Client: The target is a NusB/RsmB/TIM44 domain-containing protein from Actinomycetota, and the sequence may be only one domain of it. The binder is a minibinder of 81 residues. Structures and binding effects alike are computed here, and none has been measured.
Target sequence: MKDFRTVSFETIFDANLNFEKVEVIKNKLAENQLLRCNQLIENTKNNSERILNSIETYSKNWSYNRIGKVEKCTLTLGISELIMNLTPKKVIISEWVKLTDIHSSESGAKFVNGILNSVSKEIE
Starting binder sequence: MEISVEELIRRVVRIYRRYREGKHRAPHLFGADEEEREVAREVRRQYGKEKFKELRKEFALELLLGADDEQIEAFLRRFLQ

Predicted complex (target, then binder):
Amino acid sequence: MKDFRTVSFETIFDANLNFEKVEVIKNKLAENQLLRCNQLIENTKNNSERILNSIETYSKNWSYNRIGKVEKCTLTLGISELIMNLTPKKVIISEWVKLTDIHSSESGAKFVNGILNSVSKEIE
Amino acid sequence: MEISVEELIRRVVRIYRRYREGKHRAPHLFGADEEEREVAREVRRQYGKEKFKELRKEFALELLLGADDEQIEAFLRRFLQ
Repeated sequence: MKDFRTVSFETIFDANLNFEKVEVIKNKLAENQLLRCNQLIENTKNNSERILNSIETYSKNWSYNRIGKVEKCTLTLGISELIMNLTPKKVIISEWVKLTDIHSSESGAKFVNGILNSVSKEIE
Repeated sequence: MEISVEELIRRVVRIYRRYREGKHRAPHLFGADEEEREVAREVRRQYGKEKFKELRKEFALELLLGADDEQIEAFLRRFLQ
């Protein structure tokens, strides 16, 4: 069963911000999950400069162009959710790290974990 | 003289390529060199400050989504018309 984070990830991964296509998938979500998905995607669009700046600031040993596509997506959405600050930071980080591990690798998950933790400290 | 829309597109694509090659950071800010600053000035002059702020956000979003050369050019053609 899909949740708002999984659907948001799939949307961004496909570079598809067309809500009508997402709406077909979202019809299988509870109404509160659909709202959260829309909020996350909209916040990402509205904060794209800040999100990109954060990734570049904390990706010490990696340039952004060398970061894998899965990691780009989970970092982008993870930082967006941290900015929204509607869920405890530890939950946000844990969930996006888990998605990274599922769709990429353990080393990708460790990379995302490090970046999200660094960003979360700046948001406090 | 006024920089044509086609020349603006070519300049932004060059900025993107340098970023892709690891030679620039934060290309969406248009501030690393004179070419980038000229693009910023021309977009502000031809389209206004609000459109330039939109360009920065939309370009950053394309970069976050992993856009390639063709996708960047297509974005710019839609955006700058």
What does the site on the target look like?

Consultant: It is mostly helical, with one loop. Target residues Ile12, Ile51, Leu52, Ile55 and Cys73 offer apolar surface, and the loop adds Leu17 and Phe19. Around them lie charged residues, acidic Glu49 and Glu56 and basic Lys45, Lys69 and Lys72, along with polar ones such as Ser48 and Asn53. A binder therefore meets greasy patches with charges close by.

Client: Step 1 makes one substitution, Leu61Pro, in the binder's helix 3. How does it fare?

Consultant: Predicted binding is much reduced, so the parent sequence stays as it is. The parent's Leu61 packs against the target's Ser48, whereas Pro61 has no reliably modelled position. A likely reason is that proline fits poorly within a helix.

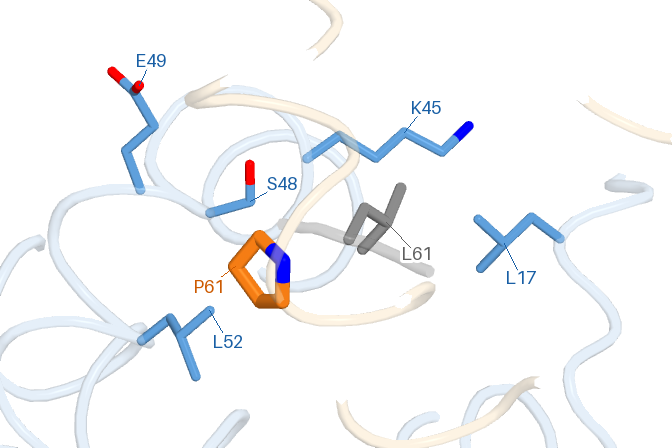
Leu61Pro, with the variant laid onto the earlier design's pose, near target residues Leu17, Lys45, Ser48, Glu49 and Leu52; the old side chain is gray, the new one orange and the target's residues blue. The close-ups each come from a single predicted structure, whose polar contacts are dashed; some don't hold up in repeat predictions, and the text doesn't count them.

Client: Step 2 pairs Arg25Tyr, in the loop after helix 1, with Arg56Tyr in helix 3. Does the parent sequence change?

Consultant: No, the pair is predicted to bind far more weakly. In the parent, the Arg25 side chain hydrogen-bonds to the backbone of the target's Glu56, and Arg56 forms a salt bridge with the target's Glu49. Neither tyrosine is placed with confidence. Tyrosine carries no positive charge to offer Glu49, which may contribute, but the two effects cannot be separated.

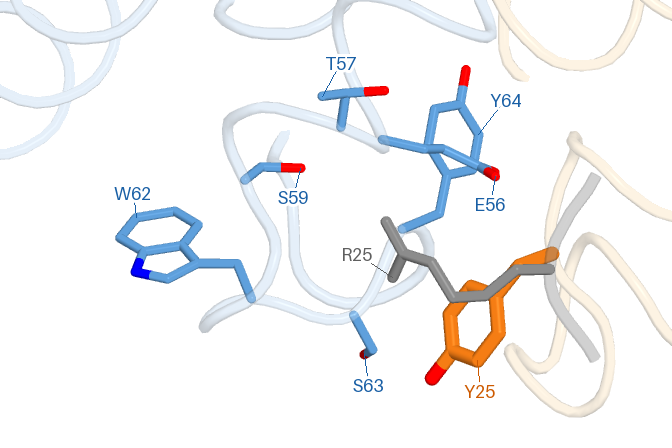
Arg25Tyr near target residues Glu56, Thr57, Ser59, Trp62, Ser63 and Tyr64.

Client: Step 3 combines Arg56Phe and Leu64Val, both in helix 3. What is the outcome?

Consultant: The modelled interaction gets much weaker, and the parent sequence is kept. Leu64 packs on the target's Ser48, Ile51, Leu52 and Thr76, while Arg56 pairs with Glu49. The variant's contacts are too uncertain to read. Phenylalanine cannot replace the lost charge and valine is smaller than leucine, so either change could be to blame.

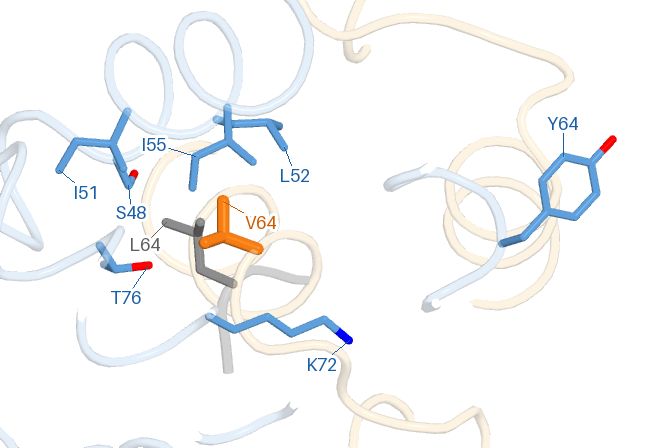
Leu64Val near target residues Ser48, Ile51, Leu52, Ile55, Tyr64, Lys72 and Thr76.

Client: In step 4, Arg25Asn in the loop comes with Leu64Phe in helix 3. Is a larger apolar side chain at 64 any better?

Consultant: Not in this pair, which is predicted to be very harmful; the parent sequence remains. Phe64 stays apolar, but it is bulkier than the leucine that sits among Ser48, Ile51, Leu52 and Thr76 of the target, and it may not fit there. Asn25 also replaces an arginine that bonds to Glu56, so the blame stays shared.

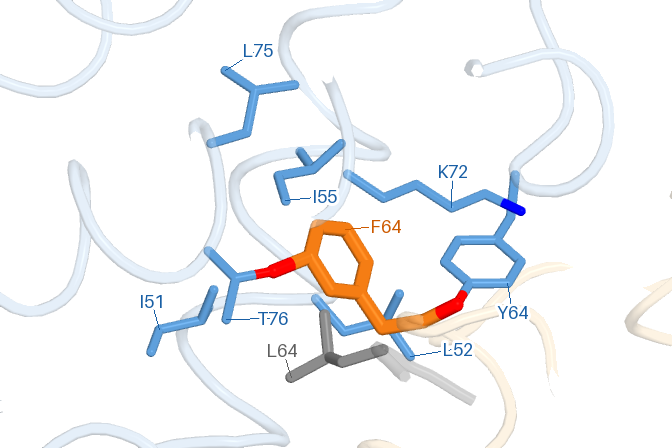
Leu64Phe near target residues Ile51, Leu52, Ile55, Tyr64, Lys72, Leu75 and Thr76.

Client: Step 5 joins Glu21Phe, in helix 1, to Leu65Gln, near the end of helix 3. What do the predictions say?

Consultant: Predicted binding drops sharply, and neither substitution is carried forward. Glu21 only grazes the target's Asn65, but Leu65 packs on the target's Ile12. Glutamine is polar and probably suits that apolar neighbour less well, though the pair does not show which change matters more.

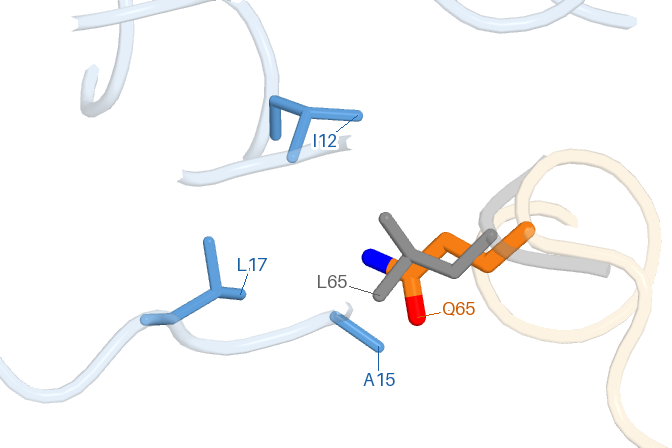
Leu65Gln, with the variant laid onto the earlier design's pose, near target residues Ile12, Ala15 and Leu17.

Client: Step 6 places two tyrosines, His28Tyr in the loop and Leu64Tyr in helix 3. Helpful or harmful?

Consultant: Very harmful, by prediction, so the parent sequence holds. His28 packs on the target's Glu49 and Leu52 and hydrogen-bonds to Asn53; Leu64 has its apolar surroundings. No trustworthy contacts are modelled for either tyrosine. At 64, the added bulk and the polar hydroxyl are plausible problems, but His28Tyr may share the cost.

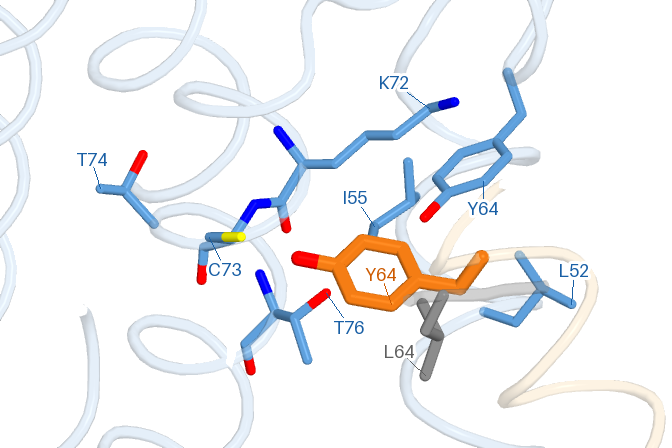
Leu64Tyr, with the variant laid onto the earlier design's pose, near target residues Leu52, Ile55, Tyr64, Lys72, Cys73, Thr74 and Thr76.

Client: Step 7 alters charge at two places, Tyr19Lys in helix 1 and Arg56Asp in helix 3. Does the interface accept it?

Consultant: It does not: the variant is predicted to bind much more weakly, and the parent sequence is unchanged. Tyr19 hydrogen-bonds to the target's Glu56 and packs on its Tyr64. Asp56 would bring a negative charge towards Glu49, where the parent has a positive one, so repulsion is a reasonable inference. The share due to Tyr19Lys is unknown.

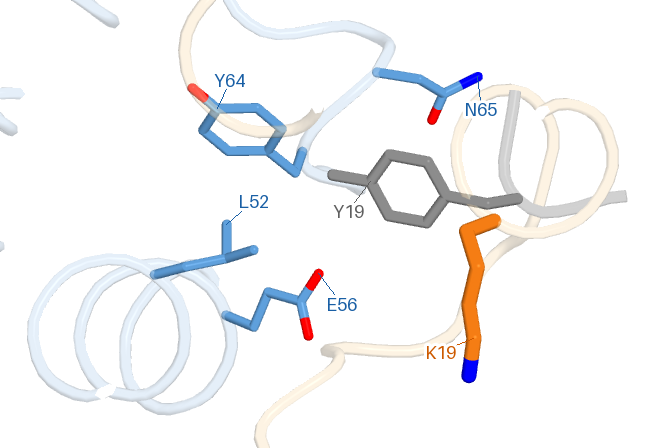
Tyr19Lys, with the variant laid onto the earlier design's pose, near target residues Leu52, Glu56, Tyr64 and Asn65.

Client: Step 8 has Arg56Gly and Ala60Asn, close together in helix 3. How do they do?

Consultant: Together they greatly reduce predicted binding, and the parent sequence stands. Glycine has no side chain with which to keep the salt bridge to the target's Glu49. Ala60 packs on Ser48 and Glu49, where the larger asparagine may also be unwelcome. The step does not tell the two apart.

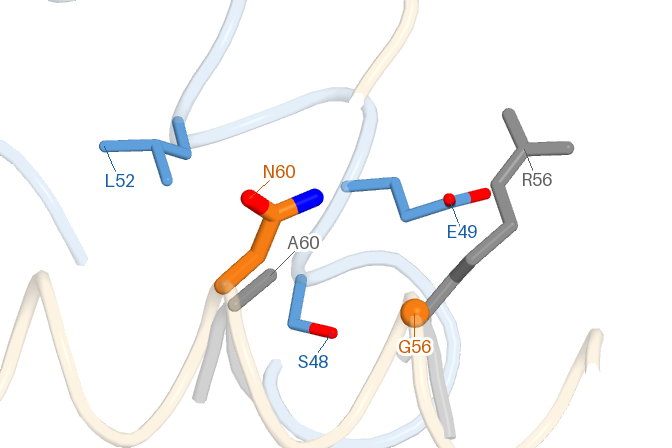
Ala60Asn and Arg56Gly, with the variant laid onto the earlier design's pose, near target residues Ser48, Glu49 and Leu52.

Client: Step 9 is a single substitution, Leu64Ser. What does it show?

Consultant: Predicted binding is again much reduced, and this time nothing else has changed, so the loss belongs to position 64. The parent sequence is retained. Serine is smaller and more polar than leucine, a poor match for the target's Ile51 and Leu52.

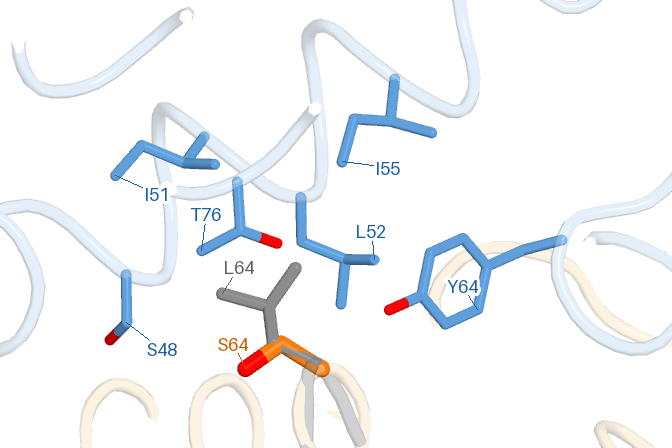
Leu64Ser, with the variant laid onto the earlier design's pose, near target residues Ser48, Ile51, Leu52, Ile55, Tyr64 and Thr76.

Client: Step 10 pairs His28Arg in the loop with Leu61Asn in helix 3. Where does that leave binding?

Consultant: Much weaker, according to the prediction, with the parent sequence still in place. His28 loses its modelled contacts with Glu49, Leu52 and Asn53, and Leu61 its packing on Ser48. Asparagine is more polar than leucine, which may hurt at 61, but this step alone cannot assign the loss.

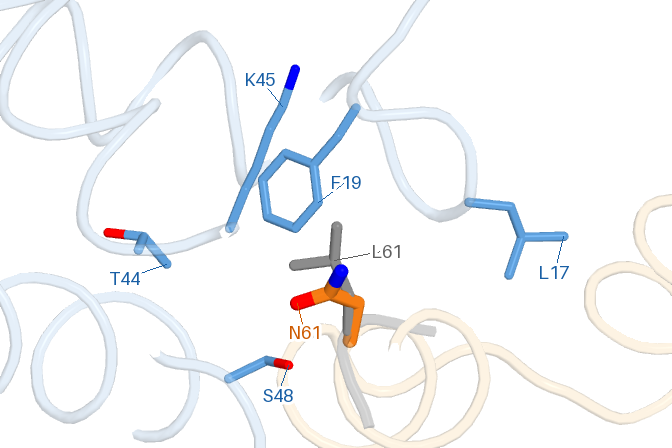
Leu61Asn near target residues Leu17, Phe19, Thr44, Lys45 and Ser48.

Client: Step 11 takes His28Arg by itself, with Leu61 kept. Does that differ?

Consultant: Greatly: predicted binding is much improved, and His28Arg joins the parent sequence. By comparison, the loss in step 10 depends on Leu61Asn. Yet Arg28 makes no lasting contact with the target, so the histidine's contacts are gone. Elsewhere Leu61 gains packing on the target's Phe19, while Leu63 loses Leu52. These contacts do not really explain so large a gain.

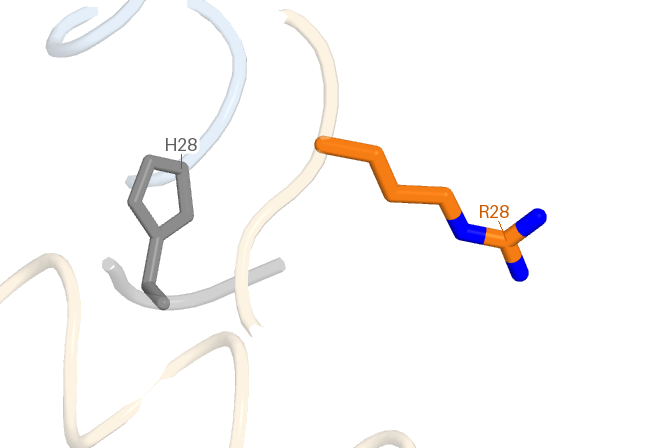
His28Arg, with the old binder laid onto the new pose; no target residue is close enough to be drawn.

Client: Step 12 adds Leu61Phe in helix 3 and Gly66Asp in the loop that follows. Better or worse than the new parent?

Consultant: Worse: predicted binding is plainly reduced, and both substitutions are dropped. Asp66 does form a modelled salt bridge with the target's Lys72, as opposite charges allow. Phe61, however, packs on Thr44 and Lys45 and gives up the leucine's contacts with Phe19 and Ser48. That exchange may outweigh the new salt bridge, though the pair leaves this open.

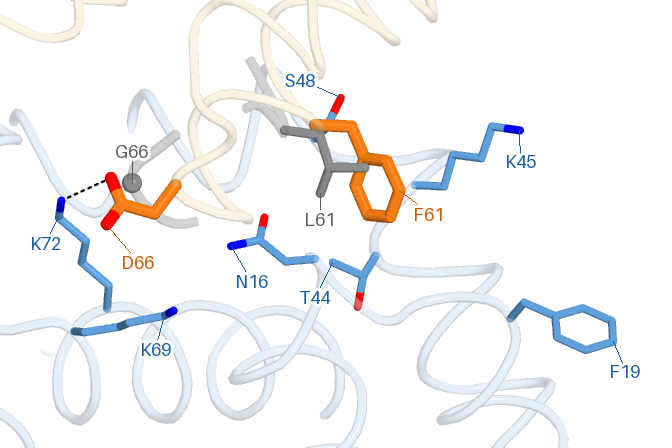
Leu61Phe and Gly66Asp near target residues Asn16, Phe19, Thr44, Lys45, Ser48, Lys69 and Lys72.

Client: Step 13 brings Arg25Tyr together with Gly66Thr, both in loops. Is it tolerated?

Consultant: No, the modelled interaction becomes much weaker, so the parent sequence stays put. Arg25 bonds to the backbone of Glu56 and packs on that residue; Tyr25 merely brushes it. Position 66 has only a slight contact with Lys72 before and after. The lost arginine contact is the likelier cause, but not an isolated one.

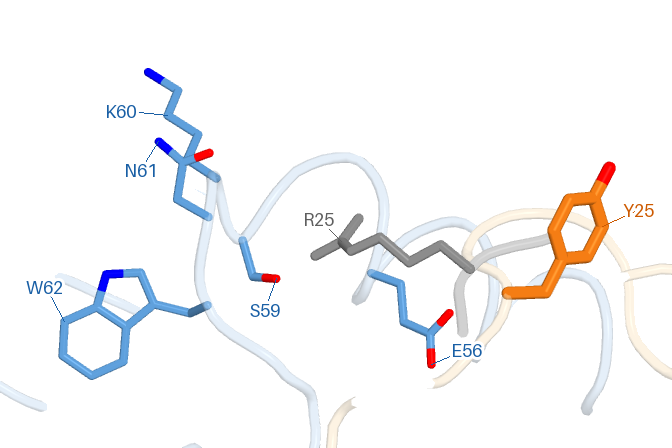
Arg25Tyr near target residues Glu56, Ser59, Lys60, Asn61 and Trp62.

Client: Step 14 introduces two alanines, Pro27Ala in the loop and Glu58Ala in helix 3. What happens?

Consultant: The design is predicted to bind more tightly, and both alanines enter the parent sequence. Neither position explains this directly: residue 27 lightly touches the target's Asn53 in both versions, and residue 58 has no steady contact in either. The gains lie elsewhere, with Lys57 on Asn46, Leu63 on Leu52 and Gln71 on Leu17. Which alanine matters is unresolved.

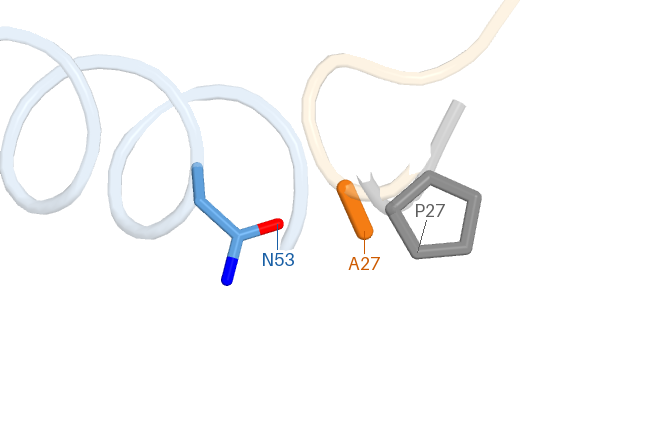
Pro27Ala near target residue Asn53.

Client: Step 15 combines Arg25Pro in the loop with Glu62Ala in helix 3. Is the parent sequence replaced?

Consultant: Yes, predicted binding is improved, and both substitutions are carried forward. In this parent, Arg25 only skims Glu56 and Thr57, so little is lost when Pro25 skims Glu56 and Asn61. Residue 62 packs on the target's Leu17 either way, and apolar alanine may suit it better than charged glutamate. Leu64 gains Thr76 and Phe75 gains Leu17, while Gln71 loses Leu17. The credit stays with the pair.

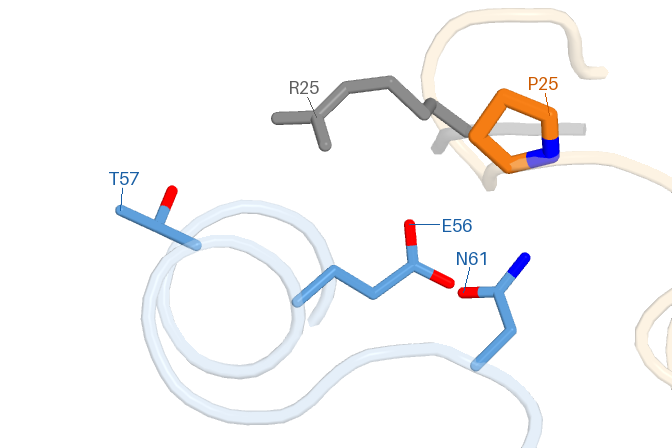
Arg25Pro near target residues Glu56, Thr57 and Asn61.

Client: Step 16 changes Ala27 to a much larger residue, Ala27Tyr. Does size matter there?

Consultant: Apparently not, since predicted binding is essentially unchanged and the parent sequence keeps Ala27. The alanine lightly touches Asn53 and Glu56; Tyr27 makes a hydrogen bond to Asn53 through its backbone. That bond does not use the tyrosine side chain, which may be why the bulk brings no benefit.

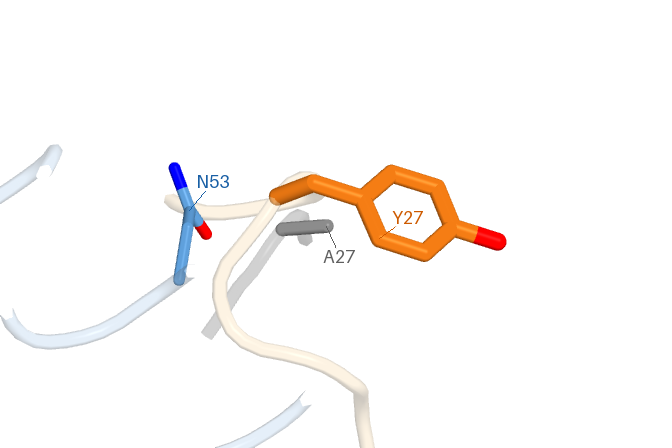
Ala27Tyr near target residue Asn53.

Client: Which sequence is the overall best, then?

Consultant: The parent sequence left by step 15. It carries His28Arg, Pro27Ala, Glu58Ala, Arg25Pro and Glu62Ala, and its predicted binding is much improved over the starting design.
Final binder sequence: MEISVEELIRRVVRIYRRYREGKHPAARLFGADEEEREVAREVRRQYGKEKFKELRKAFALALLLGADDEQIEAFLRRFLQ

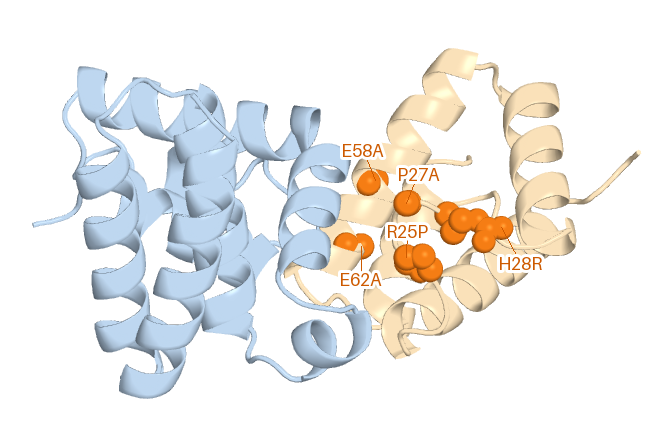
The whole final complex, with the target pale blue, the binder pale orange and the side chains that differ from the start shown as orange spheres.

Client: What does this target want from a binder?

Consultant: Above all, the predictions favor an apolar face on helix 3. Leu64 is the firmest case: serine alone is very harmful, and valine, phenylalanine and tyrosine all appear in harmful pairs. It sits against the target's Ser48, Ile51, Leu52 and Thr76. Leu61, facing Phe19 and Ser48, is also well supported. Proline alone fails there, asparagine reverses the benefit of His28Arg, and phenylalanine is part of a weaker pair. Leu65, near Ile12 and Phe19, probably needs to stay apolar too, on the evidence of one pair.

Beside that face, a positive charge at 56 suits the target's Glu49. Phenylalanine, tyrosine, aspartate and glycine all accompany large predicted losses, but always with a second substitution. A small residue looks sensible at 60, and a small apolar one at 62, beside Leu17; both rest on pairs.

The loop is more permissive in places. Arginine at 28 is clearly favored, though its contacts do not say why. Position 27 accepts alanine or tyrosine about equally. Position 25 is less settled: proline appears in a helpful pair, tyrosine and asparagine only in harmful ones.

What to avoid, then, is proline or polar residues at 61, a small polar residue at 64, and, more tentatively, losing the positive charge at 56. A new salt bridge is no guarantee either, as Gly66Asp shows alongside Leu61Phe. All of this remains prediction until binding is measured.